User: A lysine stands at the edge of a hydrophobic patch on bacterial cyclic pyranopterin monophosphate synthase, where a helix runs beside a strand. An 85-residue minibinder is modelled against this site.

Target: MSKLTHLDDHGRAKMVDVSPKPDTTRTAIARGEVWMKKETLGLIRAGQIKKGDVLTVAQIAGITASKRTSDLIPLCHPLPLSKVDIDLVLDDALPGVVITATVKVTGKTGVEMEALTAVSIAALTVYDMAKAAEKTMRIQNICLLEKHGGTSGDVINQP

Starting binder: DRLAERYMERLEEALDARRMDRFELKTLRQLIDVAELLSPDKALKLGRKFFYFLKKKYGLSEEQVEKAVEIFKDYLEELRKAQEQ

Modelled complex:
Amino acid sequence: MSKLTHLDDHGRAKMVDVSPKPDTTRTAIARGEVWMKKETLGLIRAGQIKKGDVLTVAQIAGITASKRTSDLIPLCHPLPLSKVDIDLVLDDALPGVVITATVKVTGKTGVEMEALTAVSIAALTVYDMAKAAEKTMRIQNICLLEKHGGTSGDVINQP
Amino acid sequence: DRLAERYMERLEEALDARRMDRFELKTLRQLIDVAELLSPDKALKLGRKFFYFLKKKYGLSEEQVEKAVEIFKDYLEELRKAQEQ
């Protein structure tokens, strides 16, 4: 089995510095959408979805999923999350539900996957609860918006 | 842990959870589990919305819901104390 090494400017092998990263407060913000007909959005706004309050249940589901990310994504390690906030906004122009998840940890590893998982499962929960009213909803535009606290600096993306 | 279990039992009693669908009980357990990751104000707001949904679905009294809110407030305060240690 061969081992990869880095080379210096003169082509000679050198050992990679593996000093541990410091613990920092790390934040990730992810976004996604559930596109739907205006009629379906109206039912959510009016609280007329039989299965329950869509926004309440989707928030609970998304936060639960963020805690379980390592159970779902094989290369993710369990992380002791300190805060998870999920905001769901009913957007008439989309139309649909816009979902934003903010996840925080103090540690050596970022929480991008936990934020993306939270958005994804919240979106699936919105779909599941409203699917009796509409079978044609689309879960779309799931992306990382912001990443903070890593040693390489902050990341801010456009949705 | 023992704190979450104790408060889950108190909430089940206040809400007369014996009559509830397994899905509502699962959601209640998940609410208890996620509360530590939310600010107390957001956790309480989320809990109140869920308890009032249960009121509507199961015909609970206002007294039952307000008792559940008190229990959940106490739980959130105990979580805050535990996190400071």
């Amino acid at each position: 089995m061969s081992k990869l090494t880095h080379l210096d400017d003169h082509g000679r092998a050198k050992m990679v510095d593996v000093s541990p990263k410091p613990d920092t407060t790390r934040t990730a913000i992810a976004r996604g959408e559930v596109w739907m007909k205006k009629e379906t959005l109206g039912l959510i706004r009016a609280g007329q979805i039989k299965k329950g309050d869509v926004l309440t249940v989707a928030q609970i589901a998304g936060i639960t999923a963020s805690k379980r990310t390592s159970d779902l994504i094989p290369l993710c390690h369990p992380l002791p999350l300190s805060k998870v906030d999920i905001d769901l906004v009913l957007d008439d122009a989309l139309p649909g539900v816009v979902i934003t998840a903010t996840v925080k940890v103090t540690g050596k590893t970022g929480v991008e996957m936990e934020a993306l998982t939270a958005v994804s499962i919240a979106a699936l929960t919105v779909y599941d609860m409203a699917k009796a009213a509409e079978k044609t909803m689309r879960i779309q535009n799931i992306c990382l918006l912001e990443k903070h606290g890593g040693t390489s600096g902050d990341v801010i993306n456009q949705p | 842990d023992r704190l979450a279990e104790r408060y889950m039992e108190r909430l089940e009693e206040a809400l007369d959870a014996r009559r509830m669908d397994r899905f509502e009980l699962k959601t209640l357990r998940q609410l208890i589990d996620v509360a530590e990751l939310l600010s107390p104000d957001k956790a309480l707001k989320l809990g109140r919305k869920f308890f009032y949904f249960l009121k509507k679905k199961y015909g609970l009294s206002e007294e039952q819901v307000e008792k559940a809110v008190e229990i959940f407030k106490d739980y959130l305060e105990e979580l805050r104390k535990a996190q400071e240690q």

How are mutations to the binder judged?

Advisor: All structures and outcomes are computed, by comparing predicted interfaces, and none is measured. Each step mutates the incumbent, the best design so far, and is judged against it.

User: What happens with glutamine in place of Leu31 and threonine in place of Val34?

Advisor: The modelled interface deteriorates. Both positions lie on the binder's second helix and keep their partners, target Ile60 for 31 and target Ile63 and Thr64 for 34. Polar groups probably suit this greasy surface less well. Binder Glu36 also loses its salt bridge to target Lys67.

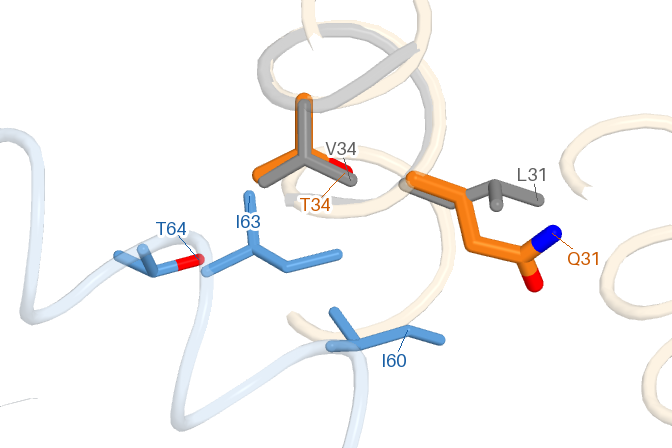
Glutamine in place of Leu31 and threonine in place of Val34 near target Ile60, Ile63 and Thr64, with old side chains gray, new ones orange and target residues blue. Throughout, dashed lines are the polar contacts of just the one model drawn; a bond that most other predictions lack is treated as absent in the text.

User: And isoleucine in place of Val34, with phenylalanine in place of Leu46?

Advisor: That is a large predicted loss. Isoleucine adds contact with target Ile60. On the binder's third helix, however, Leu46 spans target Thr56, Gln59 and Ile60, whereas phenylalanine meets only Gln59. The rigid ring may fit poorly, though either mutation could be responsible.

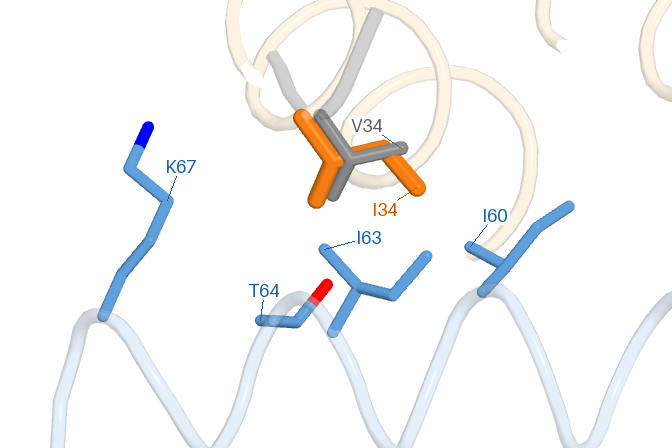
Isoleucine in place of Val34, beside target Ile60, Ile63 and Thr64.

User: What about methionine in place of Leu37 and phenylalanine in place of Leu38?

Advisor: The modelled interface deteriorates sharply. In the incumbent, Leu37 nestles among target Ile63, Lys67, Leu81, Ser82 and Val84, making a backbone hydrogen bond with Val84, while Leu38 in the following loop touches Ile63. The mutant cannot be placed reliably, so there are no new contacts to explain the result.

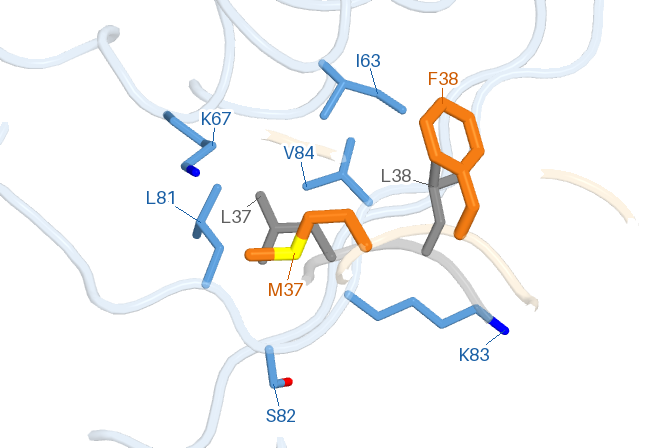
Methionine in place of Leu37 and phenylalanine in place of Leu38, with target Ile63, Lys67 and Val84.

User: How do valine in place of Thr27 and valine in place of Ile32 fare?

Advisor: They bring a predicted gain, and this design becomes the incumbent. Thr27 only grazes target Ile60, but Val27 rests against target Val57, as binder Phe23 now does too. Exchanging a hydroxyl for a methyl plausibly extends the second helix's hydrophobic face. Position 32 has no consistent target contact either way, although an indirect contribution remains possible.

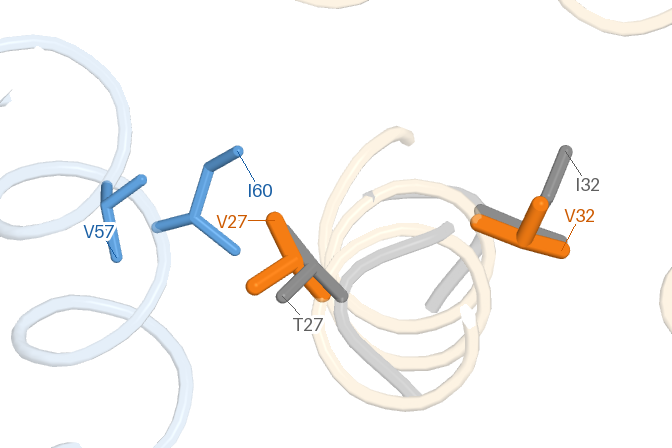
Valine in place of both Thr27 and Ile32, with target Val57 and Ile60.

User: What follows from tryptophan in place of Glu36 and glutamine in place of Lys49?

Advisor: A large predicted loss follows. Tryptophan reaches target Leu81 but gives up the salt bridge to target Lys67, whose hydrogen bond with the backbone of binder Asp33 also disappears. Position 49 stays at the fringe of target Asp53 and Thr56. Depriving Lys67 of polar partners is a likely cost.

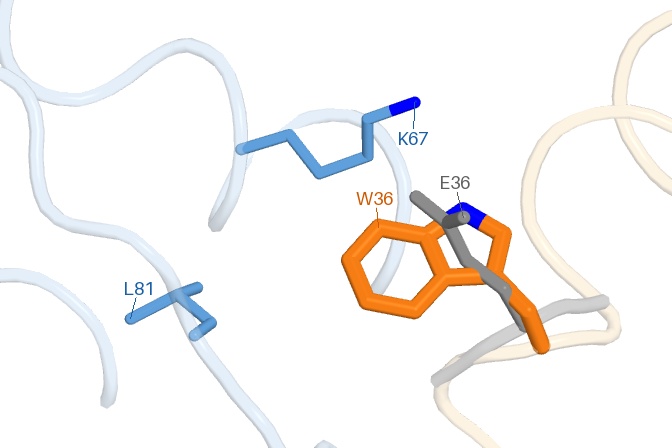
Tryptophan in place of Glu36, near target Lys67 and Leu81.

User: And valine in place of Leu37, with tryptophan in place of Ser39?

Advisor: The prediction is essentially level, so the incumbent stays. Valine loses target Ile63 and Lys67 but lies along the target strand and keeps the backbone bond to Val84. In the loop, tryptophan leans on target Lys83, which serine scarcely reaches. The mutations may offset each other.

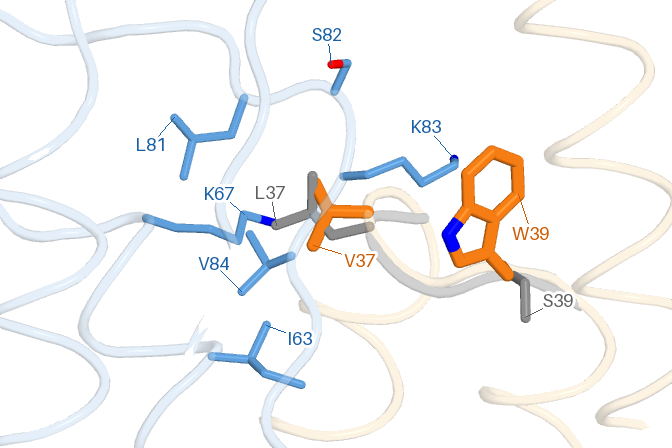
Valine in place of Leu37 and tryptophan in place of Ser39, along target Leu81 to Val84.

User: What of glutamate in place of Leu37 and leucine in place of Phe50?

Advisor: Here the modelled interface deteriorates badly. Glutamate forms a salt bridge with target Lys67 and holds on to Val84, but loses Ile63, Leu81 and Ser82. Position 50 merely brushes target Thr56 before and after. The new charge pair probably cannot repay the lost packing and the cost of partly burying a carboxylate.

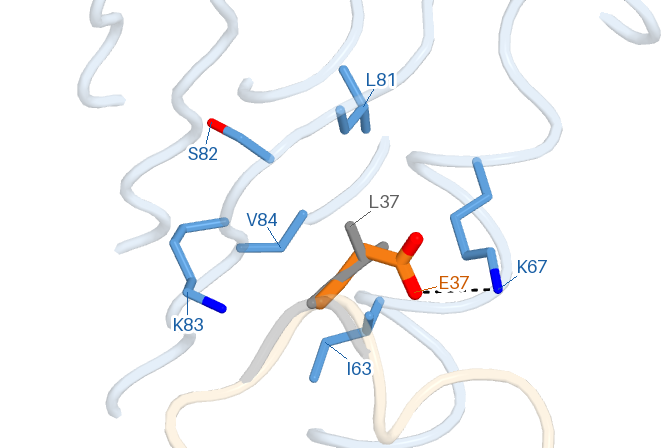
Glutamate in place of Leu37, among target Ile63, Lys67, Leu81 and Val84.

User: How about methionine in place of Leu38 and glutamate in place of Ser39?

Advisor: The modelled interface improves, and both loop mutations carry forward. Methionine preserves the contact with target Ile63, while glutamate lies against target Lys83, which serine hardly touches. A flexible hydrophobe and an acid near a lysine could each help, although no salt bridge appears there.

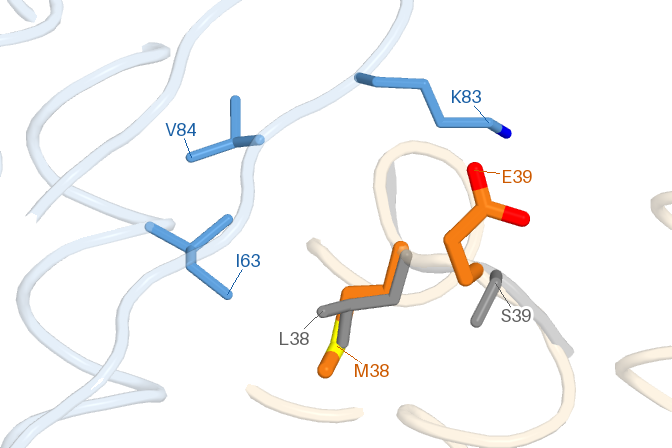
Methionine in place of Leu38 and glutamate in place of Ser39, beside target Ile63 and Lys83.

User: What do isoleucine in place of Gln30 and histidine in place of Leu37 do?

Advisor: They cause a heavy predicted loss. Position 30 shifts from target Thr64 to Ile60. Histidine hydrogen-bonds to target Lys67 and the Leu81 backbone but sheds most of leucine's packing, and binder Asp33 and Glu36 lose their bonds to Lys67. The new polar contacts may compete with a more favorable arrangement.

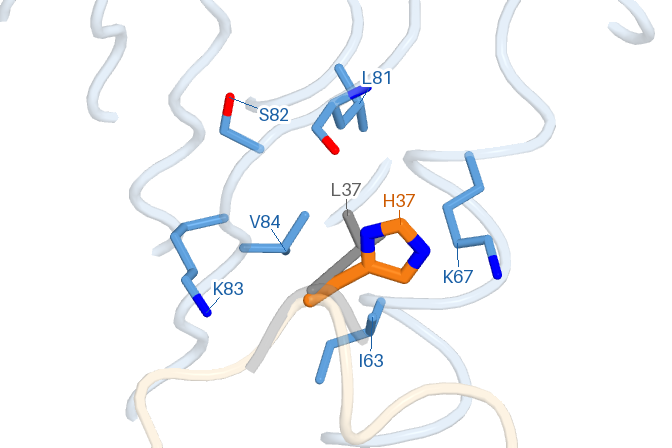
Histidine in place of Leu37, with target Lys67, Leu81 and Val84.

User: And leucine in place of Val34, with proline in place of Leu46?

Advisor: The predicted loss is large. Leu34 adds target Ile60, while Pro46 loses it and retains Thr56 and Gln59. Proline lacks the amide hydrogen a helix needs, so it may distort the third helix. The bulkier residue at 34 could also displace the second.

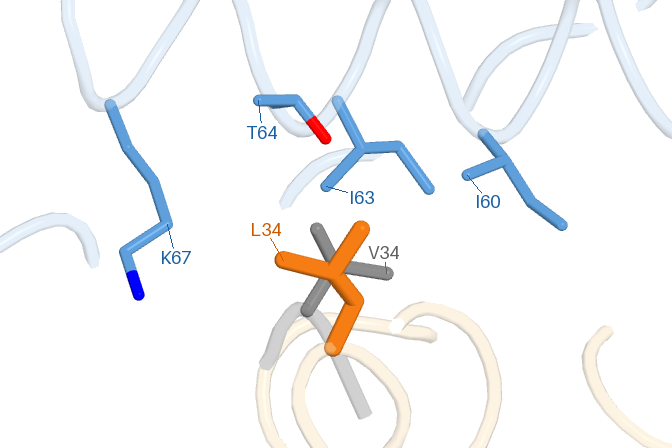
Leucine in place of Val34, near target Ile60, Ile63 and Thr64.

User: What comes of arginine in place of Glu24 and alanine in place of Asp33?

Advisor: The modelled interface holds about steady, and neither is kept. Arginine hydrogen-bonds to the backbone of target Lys51, a residue glutamate only skims. Alanine retains the bond to target Lys67, which uses the binder's backbone. An extra hydrogen bond at the rim need not bring a net gain.

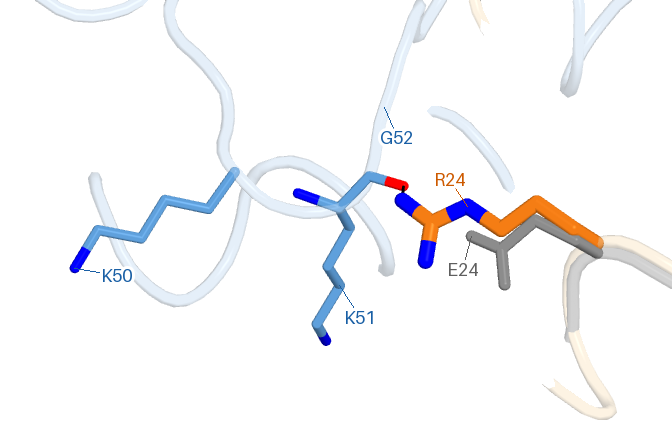
Arginine in place of Glu24, near target Lys50, Lys51 and Gly52.

User: What about leucine in place of Gln30 and valine in place of Leu31?

Advisor: The modelled interface deteriorates steeply. Leu30 leaves target Thr64 for Ile60, which position 31 still touches. Binder Val34 also loses Thr64, and binder Phe23 loses target Val57. This suggests that the second helix sits differently, through either mutation or both.

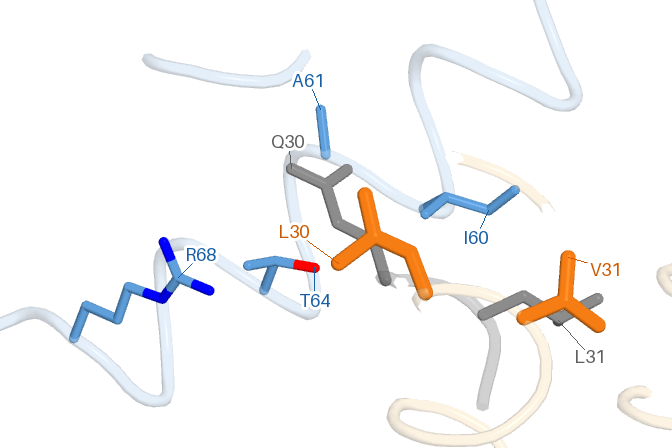
Leucine in place of Gln30 and valine in place of Leu31, with target Ile60 and Thr64.

User: And tyrosine in place of Phe50, with methionine in place of Phe53?

Advisor: There is little predicted change, so the incumbent stands. On the third helix, tyrosine firms up a glancing contact with target Thr56, and methionine touches target Gly52 and Asp53 where phenylalanine meets only Gly52. The contacts do not explain why no gain follows.

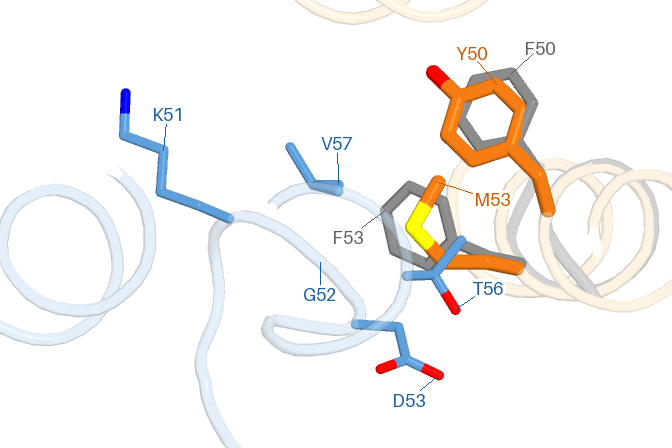
Tyrosine in place of Phe50 and methionine in place of Phe53, near target Gly52, Asp53 and Thr56.

User: How does a step with leucine in place of Asp33 and aspartate in place of Glu39 turn out?

Advisor: It gives a predicted loss. Position 33 loses its backbone bond to target Lys67, perhaps through a local shift. Aspartate, a carbon shorter than glutamate, scarcely reaches target Lys83, so length may matter at 39 even with the charge unchanged.

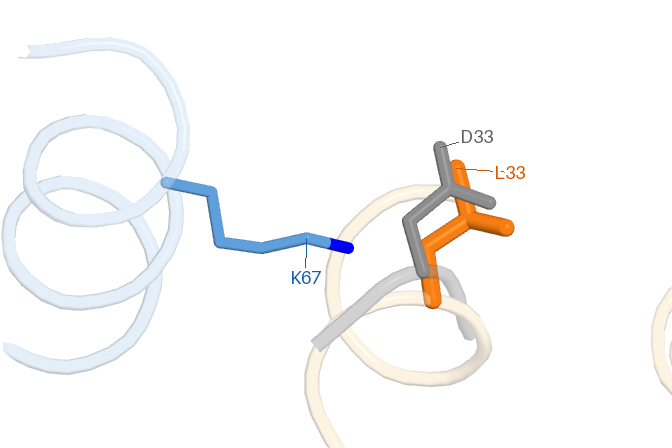
Leucine in place of Asp33, beside target Lys67.

User: What of tyrosine in place of Leu31 and glutamine in place of Leu37?

Advisor: The modelled interface deteriorates greatly. Tyrosine still meets target Ile60, and glutamine hydrogen-bonds to target Lys67 and the Leu81 backbone. Yet binder Glu36 loses its salt bridge, and binder Glu39 leaves target Lys83. Like histidine, glutamine may disturb its neighbors, and tyrosine may be too bulky.

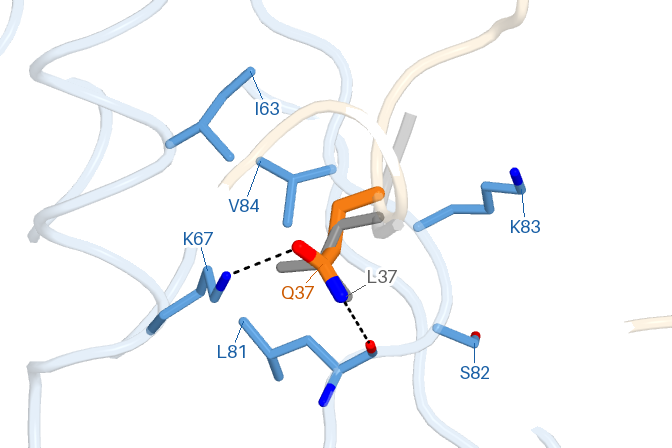
Glutamine in place of Leu37, among target Lys67, Leu81, Lys83 and Val84.

User: And isoleucine in place of Leu31, with leucine in place of Val34?

Advisor: A large predicted loss results. Ile31 keeps target Ile60, while Leu34 keeps Ile63 and trades Thr64 for Ile60. Binder Phe23, Gln30 and Asp33 all lose earlier contacts. Both mutations preserve hydrophobicity, so this face appears sensitive to shape as well.

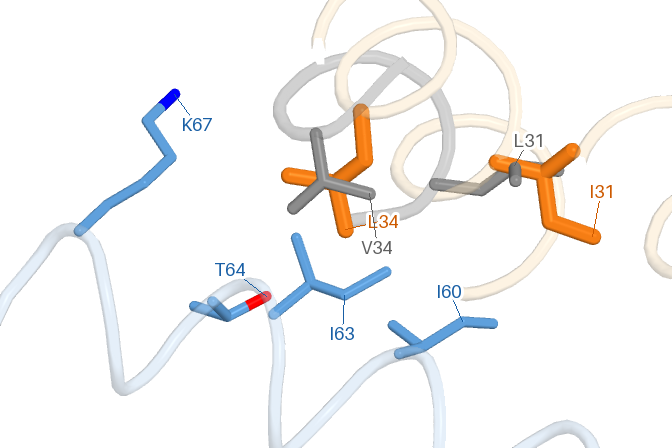
Isoleucine in place of Leu31 and leucine in place of Val34, with target Ile60, Ile63 and Thr64.

User: What happens with leucine in place of Phe50 and methionine in place of Phe53?

Advisor: The modelled interface improves, giving a new incumbent. Leu50 only brushes target Thr56 and Ile60, but Met53 extends beyond Gly52 to Asp53 and Val57. Binder Val27 gains target Ile60 and binder Lys49 gains Thr56, though binder Leu37 loses Ile63. This design differs from the earlier Tyr50 variant only at 50, so leucine is favored over tyrosine alongside Met53, perhaps because it lets the helix settle closer.

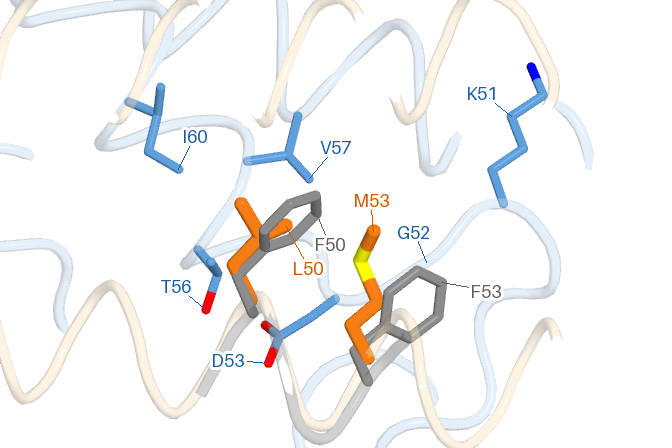
Leucine in place of Phe50 and methionine in place of Phe53, near target Gly52, Asp53, Thr56 and Val57.

User: Which design is best overall?

Advisor: This incumbent is, with a large predicted gain over the start and a confidently modelled interface. It carries Val27, Val32, Met38, Glu39, Leu50 and Met53.

Final binder: DRLAERYMERLEEALDARRMDRFELKVLRQLVDVAELMEPDKALKLGRKLFYMLKKKYGLSEEQVEKAVEIFKDYLEELRKAQEQ

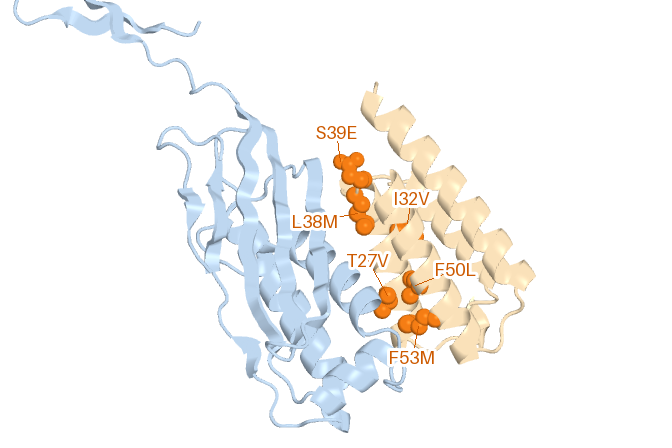
The final complex, with the target pale blue, the binder pale orange and side chains that differ from the start as orange spheres.

User: What does this target want from a binder?

Advisor: The predictions favor a closely fitted aliphatic core, with binder Leu31, Val34 and Leu46 covering the target helix around Ile60 and Ile63. Beside the target strand they favor a nonpolar residue at binder position 37, such as leucine, with its backbone bonded to Val84. Smaller or flexible hydrophobes, binder Val27 and Met53 supported by Leu50, extend the interface to target Val57, while Met38 covers target Ile63.

Around that core, the favored design pairs binder Glu36 with target Lys67, binder Glu39 with target Lys83, binder Lys42 with target Asp85, and binder Gln30 with target Thr64.

Because mutations come in pairs, individual blame is tentative. Still, the predictions argue against polar residues at binder position 37, reshaped or polar side chains at 31 and 34, hydrophobes at 30, phenylalanine or proline at 46, and trading the Glu36 salt bridge for bulk.